The starting design is a 113-residue nanobody (VHH) that finds no well-defined position on its target, a hemerythrin-like metal-binding protein from Terriglobia. All structures and binding effects described here are computed, not measured.

Target sequence: MTDMPLFKWTKAHAVFVNEVDAQHQNLFRMADELHRAILGGADTARTLELLKALIAAAEDHFTYEERLMRASEYAAYPWHKQQHDTVRKRAAQFVPRIESGEGEAAILLLEFLSGWLKDHTSLTDRMLGAHLRNYYRLRSLAS

Starting nanobody: DVQLVESGGGLVQPGGSLRLSCAASESISRFLMLAWYRQGPGEQRELVAVIYRSGLTYYADSVKGRFTISRDNAKNMVYLLMSNLRPEDTAVYYCNRGRRSPWGQGTQVTVSS

Predicted complex (target, then binder):
Amino acid sequence: MTDMPLFKWTKAHAVFVNEVDAQHQNLFRMADELHRAILGGADTARTLELLKALIAAAEDHFTYEERLMRASEYAAYPWHKQQHDTVRKRAAQFVPRIESGEGEAAILLLEFLSGWLKDHTSLTDRMLGAHLRNYYRLRSLAS
Amino acid sequence: DVQLVESGGGLVQPGGSLRLSCAASESISRFLMLAWYRQGPGEQRELVAVIYRSGLTYYADSVKGRFTISRDNAKNMVYLLMSNLRPEDTAVYYCNRGRRSPWGQGTQVTVSS
Repeated sequence: MTDMPLFKWTKAHAVFVNEVDAQHQNLFRMADELHRAILGGADTARTLELLKALIAAAEDHFTYEERLMRASEYAAYPWHKQQHDTVRKRAAQFVPRIESGEGEAAILLLEFLSGWLKDHTSLTDRMLGAHLRNYYRLRSLAS
Repeated sequence: DVQLVESGGGLVQPGGSLRLSCAASESISRFLMLAWYRQGPGEQRELVAVIYRSGLTYYADSVKGRFTISRDNAKNMVYLLMSNLRPEDTAVYYCNRGRRSPWGQGTQVTVSS
């Protein structure tokens, strides 16, 4: 087993909104679990179980962020949602391929997710975090 | 099933270097992941290094900075360059498609003090 996960959340990924950071940490942990299972030789059924759990958690997270964006009137909401929709589309494309026996499709999806998570948390979610912190500050001052 | 044949092992002094080779019976260009594993005496087979088709690599903490995995798709070869070898690196080394191909005979690496 490797001691250093491909999907490791660090302070560099923080957006400084507690619930968002917690959900990000959970997504990184679940992606790492899937990655380790594949390296350990997990069969298709186990791989799908872990992947579907990850997809469900990601959907909950995307829905949560999208609600925050709408409630706070985040101007970049359409652009940010498009980032989420890219993952939704890729998951919809890859799950049937894995189910049909294309056993290495999960590895391809993990490579995509590795790059996507890095880019999304380092730019897209950091912008949202800054917006939300300012939104909360302004609401606190106005009350 | 692809056949993966390991070679390049041997006896080496601590601090020495070896390059292990893994020859594939068919084109490896489509394989999304190839990896080296090792098994010491009385131990379980453990992951050493991974190389993905994208070029991304991943290493066990115990070998990071000392070992380098590479692939040569034109020659259907995977390599493990081992540097600064230690007695604890003594093991039979195997390459595999992430535990999804038949295991070869492996190649013995012995680091004697």

Residues are numbered sequentially along each chain, not by an antibody scheme. Each round modifies the incumbent, the best design so far.

## Round 1: CDR1 and CDR2 aromatics

F31L, Y52M and Y58K replace three aromatic residues whose partners, without a settled pose, are unknown. Predicted binding is reduced. The variant cannot be placed reliably either, so contacts offer no explanation.

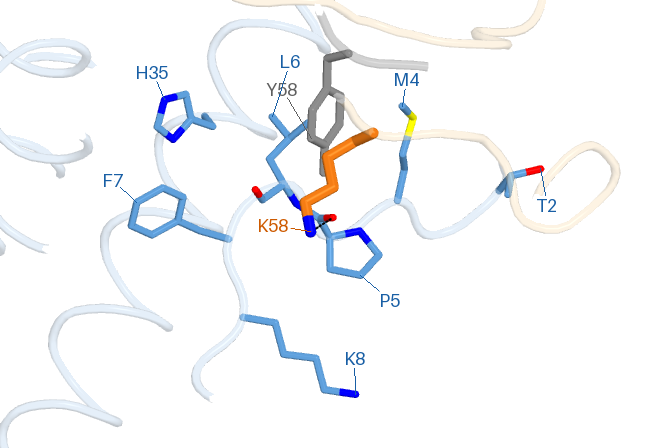
Y58K near target M4, P5 and L6, with the old side chain gray, the new one orange and target residues blue. Throughout, dashed lines are the polar contacts of just the one model drawn; the description keeps to bonds found in a majority of the models.

## Round 2: Positions 33, 99 and 100

M33Y in CDR1 and R99Y in CDR3 introduce tyrosines, while R100K keeps a positive charge. The predicted effect is negative, and the pose remains unresolved.

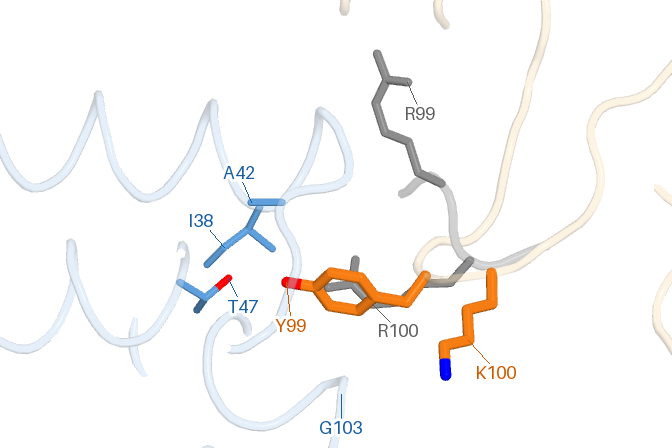
R99Y and R100K near target I38, A42 and G103, with the old binder superposed on the new pose.

## Round 3: Positions 31, 52 and 59

F31G removes a side chain, while Y52D and Y59H make CDR2 more polar. The combination is predicted to be deleterious, again with no dependable interface to interpret. The starting design remains the incumbent.

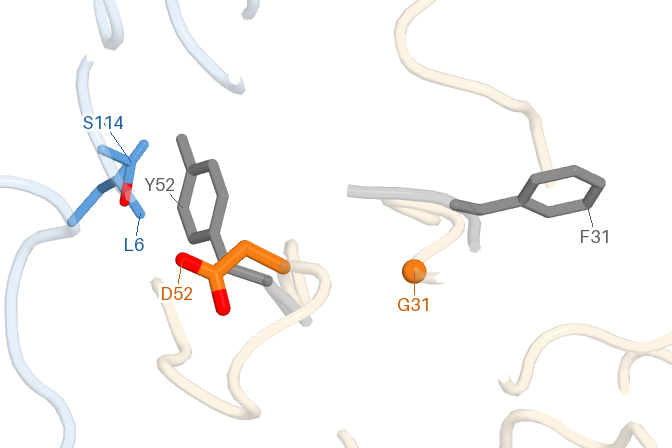
Y52D and F31G near target L6 and S114, with the old binder superposed on the new pose.

## Round 4: Two phenylalanines

L32F enlarges a hydrophobic CDR1 residue, and R99F trades a CDR3 charge for a ring. The result is a large predicted gain, and both substitutions are carried forward.

A defined pose emerges: F32 lies against target L6, I107, L110 and E111, and F99 covers target L39, G40 and G41. One ring plausibly fills a largely hydrophobic patch while the other rests on backbone left accessible by the glycines, although their contributions cannot be separated.

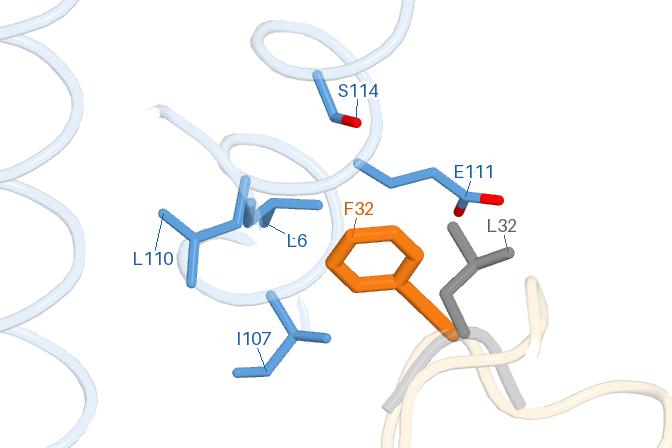
L32F near target L6, I107, L110 and E111, with the old binder superposed on the new pose.

## Round 5: Glutamine at 33

M33Q puts an amide in place of the methionine touching target L39. It is predicted to be severely damaging, and the pose becomes uncertain. Since the side chains are similar in length, the likely cause is polarity beside a hydrophobic surface.

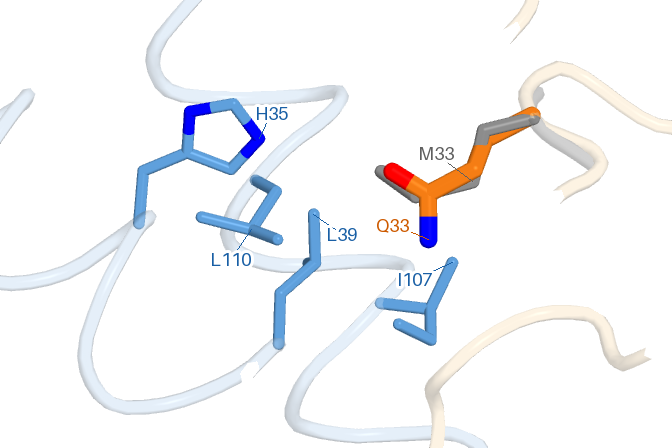
M33Q near target L39 and L110, with the variant superposed on the earlier pose.

## Round 6: Alanine at 98

G98A adds a methyl group where the binder only grazes target I38, L39 and I107. Predicted binding is improved, giving a new incumbent. Both A98 and its neighbor R97 now rest against target I107. The methyl may fill a small gap or restrain CDR3.

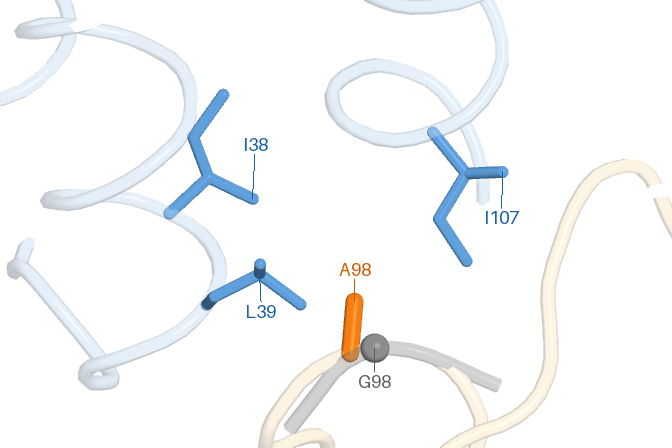
G98A near target I38, L39 and I107.

## Round 7: Positions 32, 58 and 100

F32N replaces the ring in the target's L6/L110 patch, Y58Q the ring on target M4 and P5, and R100L the arginine against target I107. A large predicted loss follows, with no reliable pose. Removing aromatic packing at two sites is a plausible cause, but no substitution is isolated.

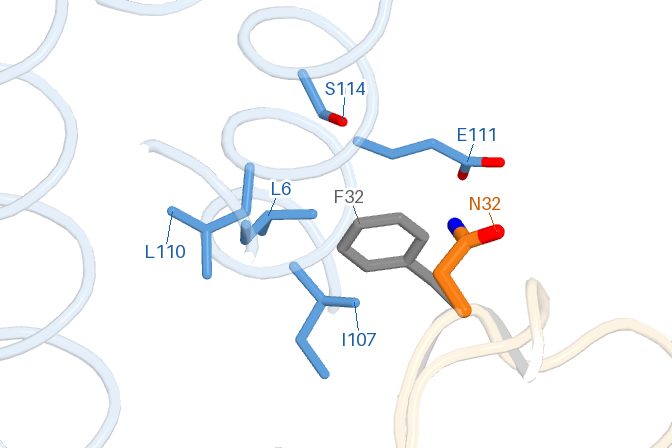
F32N near target L6, I107 and L110, with the variant superposed on the earlier pose.

## Round 8: Methionine at 58, arginine at 99

Y58M alters the contact with target M4 and P5, while F99R restores arginine where the ring covers target L39 to G41. The predicted effect is strongly negative.

The nanobody shifts: M58 and L47 meet target L39, R100 meets target E104, and R99 has no consistent partner. This suggests that one or both rings help set the orientation.

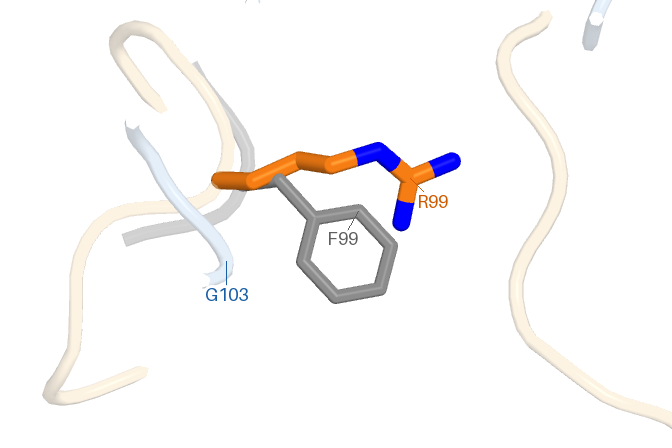
F99R and target G103, with the old binder superposed on the new pose.

## Round 9: Asparagine at 58, isoleucine at 99

Y58N and F99I exchange the same two rings for a small amide and a branched aliphatic group. Predicted binding is sharply reduced.

In a shifted pose, N58 hydrogen-bonds to the backbone of target M4, and I99 reaches target L39 and G41 but not G40. New contacts form elsewhere, but Y52, L56 and R97 leave target H35, P5 and I107, respectively. The new interactions apparently cannot replace the original packing.

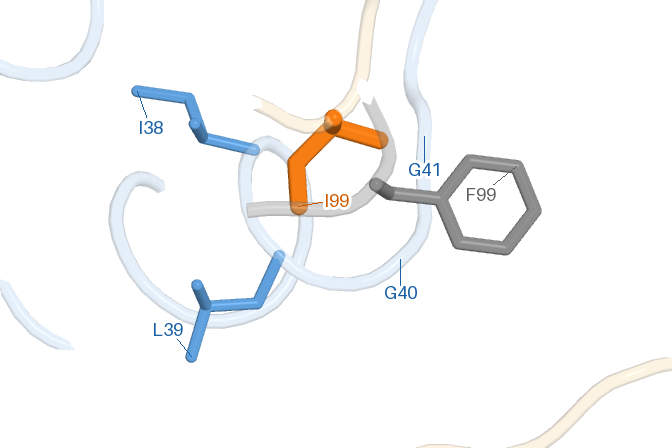
F99I near target L39, G40 and G41.

## Round 10: Methionine at 32, histidine at 99

F32M and F99H replace the phenylalanines on the target's L6/L110 patch and L39 to G41 stretch. The pair is predicted to be highly deleterious. M32 retains only target E111, H99 keeps only the glycines, and L56 leaves target P5. Both substituted positions lose their hydrophobic partners, which probably explains the decline.

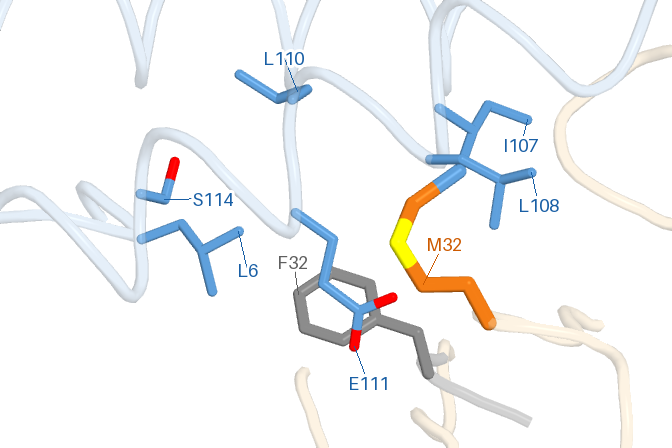
F32M near target L6, L110 and E111.

## Round 11: Phenylalanine at 56, glutamine at 99

L56F enlarges the residue touching target P5, and F99Q places an amide over target L39 to G41. The predicted loss is large, and no clear pose survives. Losing F99 fits the preceding rounds, though crowding at 56 could also contribute.

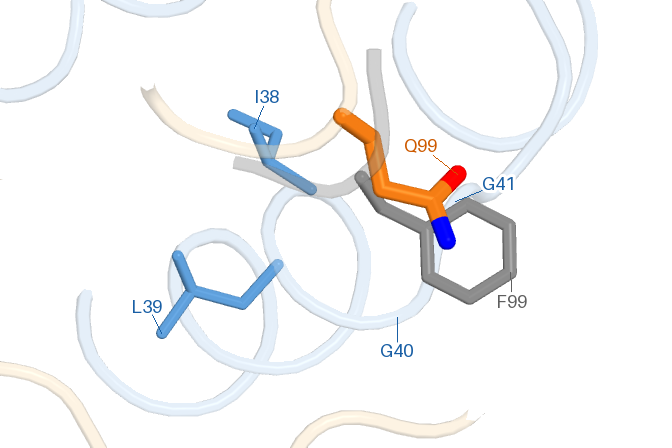
F99Q near target L39, G40 and G41.

## Round 12: Tryptophan at 58

Y58W widens the ring lying on target M4 and P5. It is predicted to be roughly neutral, so the incumbent stays. W58 keeps both partners, while binder L47 gains target L39 and F32 loses target I107. Either aromatic seems adequate here.

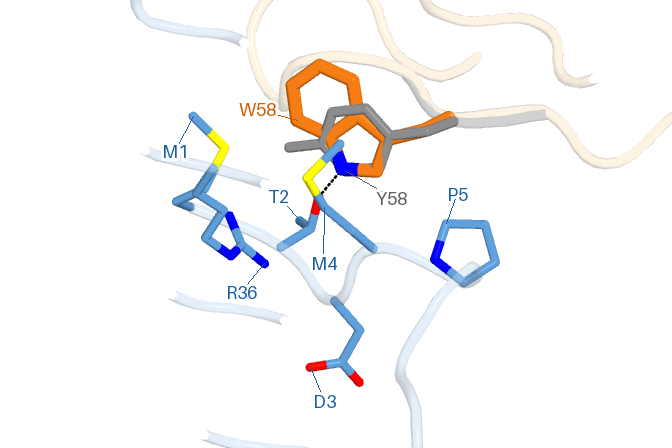
Y58W near target T2, M4 and P5.

## Round 13: Positions 33, 58 and 59

Y58W returns with M33L, at the contact with target L39, and Y59V, at a position lacking a steady partner. Together they are predicted to be advantageous, and all three enter the incumbent.

W58 keeps its packing and hydrogen-bonds to the backbone of target T2. V59 brushes that threonine, and L33 lightly touches target L39 and L110. Binder D61, Y52 and L47 gain packing against target T2, P5 and L39, respectively, while F32 loses target I107. A closer fit to the target's N-terminus may be responsible. Since Y58W alone is neutral, the benefit appears to need at least one companion substitution.

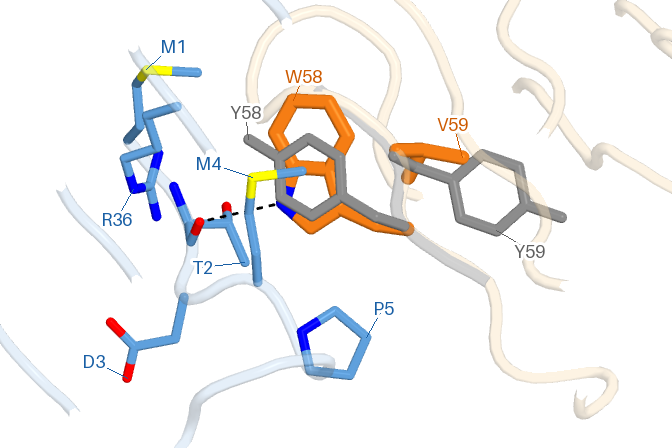
Y58W and Y59V near target T2, M4 and P5.

## Round 14: Three CDR3 substitutions

R97K and R100H replace arginines that both form salt bridges with target E104 and touch I107; R100 also hydrogen-bonds to the backbone of target G103. F99K replaces the ring over target L39 to G41. Predicted binding is reduced.

K97 preserves its salt bridge, but H100 only skims target A42 and G103, K99 retains just target G41, and A98 loses its contact with target L39. Although F32 regains target I107, diminished packing and polar bonding across CDR3 probably outweigh this.

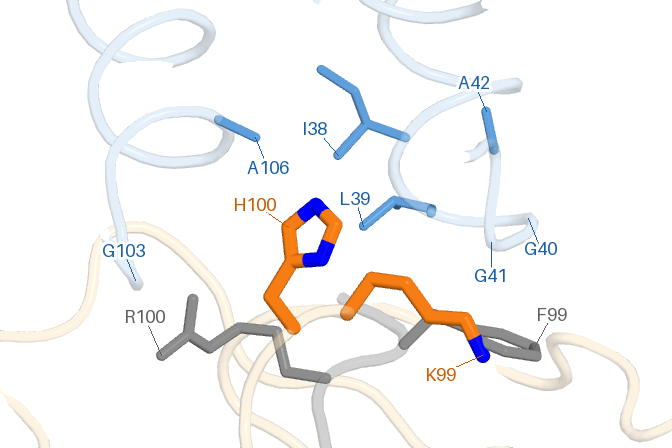
F99K and R100H near target L39, G41, A42 and G103.

## Round 15: Methionine at 52

Y52M removes a tyrosine that lies against target P5, L6 and H35 and hydrogen-bonds to that histidine. This single substitution is predicted to be very damaging, leaving the pose undefined. Methionine offers neither a flat ring nor a hydroxyl, and either or both may be needed.

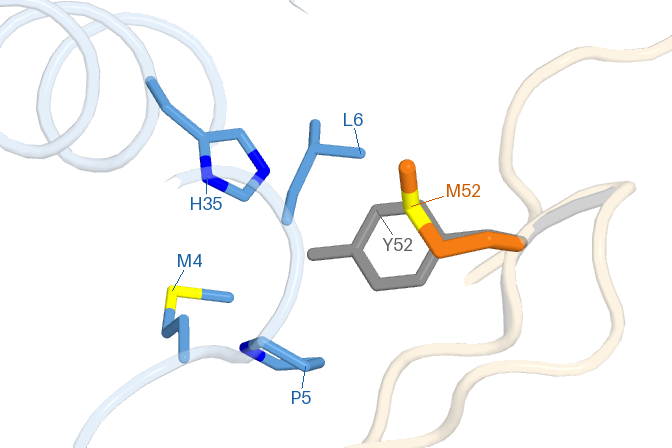
Y52M near target P5, L6 and H35, with the variant superposed on the earlier pose.

## Round 16: Methionine at 58

W58M replaces the indole that covers target M4 and P5 and bonds to the T2 backbone. The outcome is a predicted loss.

M58 keeps the packing but not the hydrogen bond. Binder Y52 and L56 lose target P5, and target I107 exchanges its contact with R97 for one with F32. The ring may therefore support neighboring contacts as well as its own.

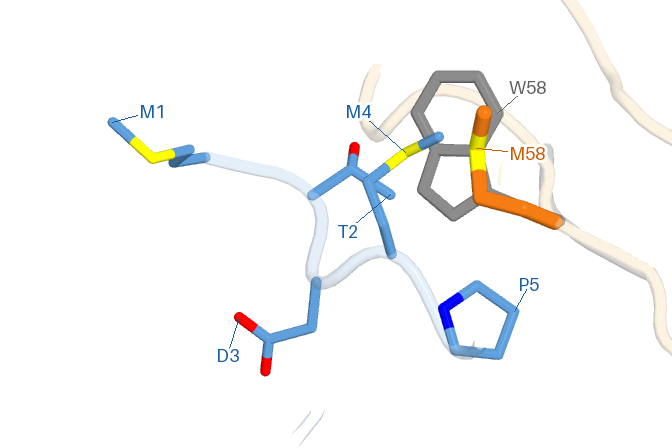
W58M near target T2, M4 and P5.

## Round 17: Positions 32 and 97

F32N removes the ring on target L6, L110 and E111, and R97V removes an arginine paired with target E104. Predicted binding falls steeply, and the nanobody has no trustworthy placement. Lost hydrophobic burial and lost charge pairing may both contribute.

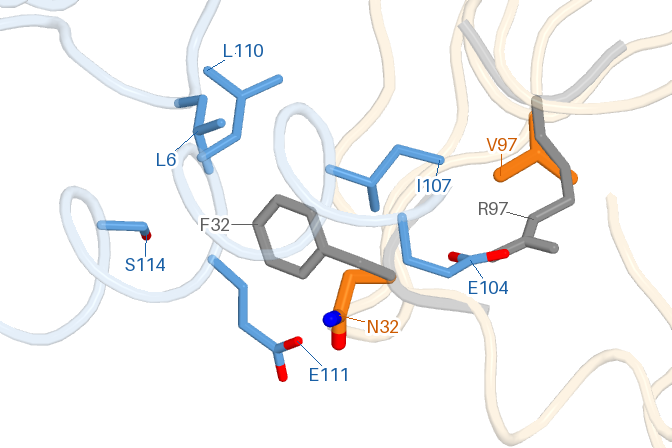
F32N and R97V near target L6, E104 and L110, with the variant superposed on the earlier pose.

## Round 18: Positions 33, 97 and 100

L33D introduces a charge beside target L39 and L110, while R97W and R100N replace both partners of target E104. The predicted effect is strongly negative, and no convincing pose remains. A carboxylate among leucines and the missing salt bridges are both plausible causes.

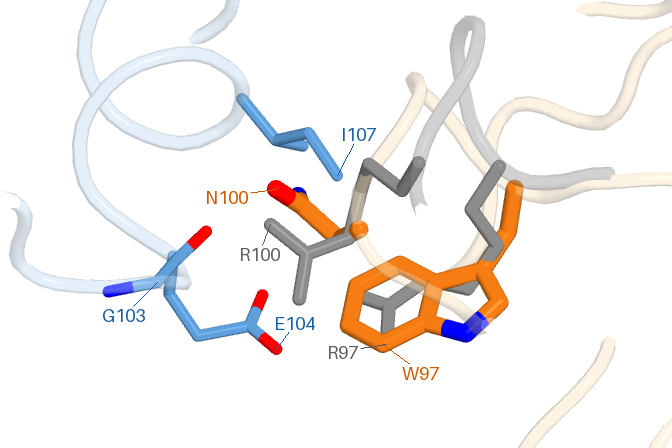
R100N and R97W near target G103, E104 and I107, with the variant superposed on the earlier pose.

## What the predictions favor

The best design is that of round 13, carrying L32F, M33L, Y58W, Y59V, G98A and R99F. It has a confidently modelled interface and a large predicted gain over the start.

Final nanobody: DVQLVESGGGLVQPGGSLRLSCAASESISRFFLLAWYRQGPGEQRELVAVIYRSGLTWVADSVKGRFTISRDNAKNMVYLLMSNLRPEDTAVYYCNRAFRSPWGQGTQVTVSS

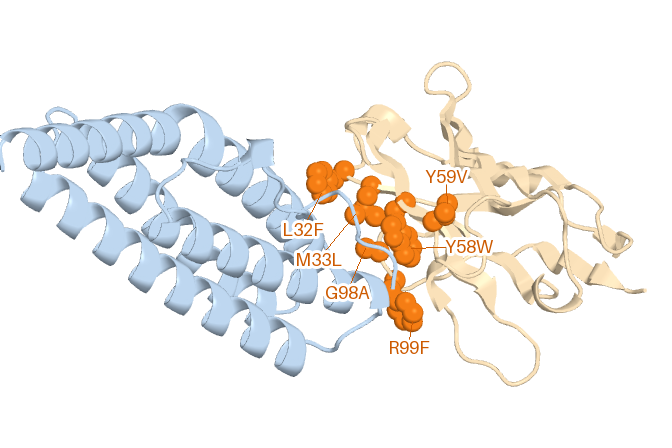
The final complex, with the target pale blue, the binder pale orange and side chains that differ from the start as orange spheres.

The predictions favor an interface built on aromatic rings: phenylalanine at binder position 32 against target L6, L110 and E111, phenylalanine at 99 over target L39 to G41, and tyrosine at 52 against target P5, L6 and H35. Of these, only Y52 is tested on its own. Position 58 suits tryptophan or tyrosine along the target's N-terminus, while alanine at 98 and leucine or methionine at 33 supply nonpolar surface near target L39.

Polar contacts surround this core. Binder R97 and R100 pair with target E104, and R53 with target E111, while framework residues Y37 and D61 hydrogen-bond to the target's L39 backbone and T2, respectively. The predictions disfavor polar residues at 33, nonaromatic residues at 52 or 58, and combinations that replace either phenylalanine or the arginines facing target E104.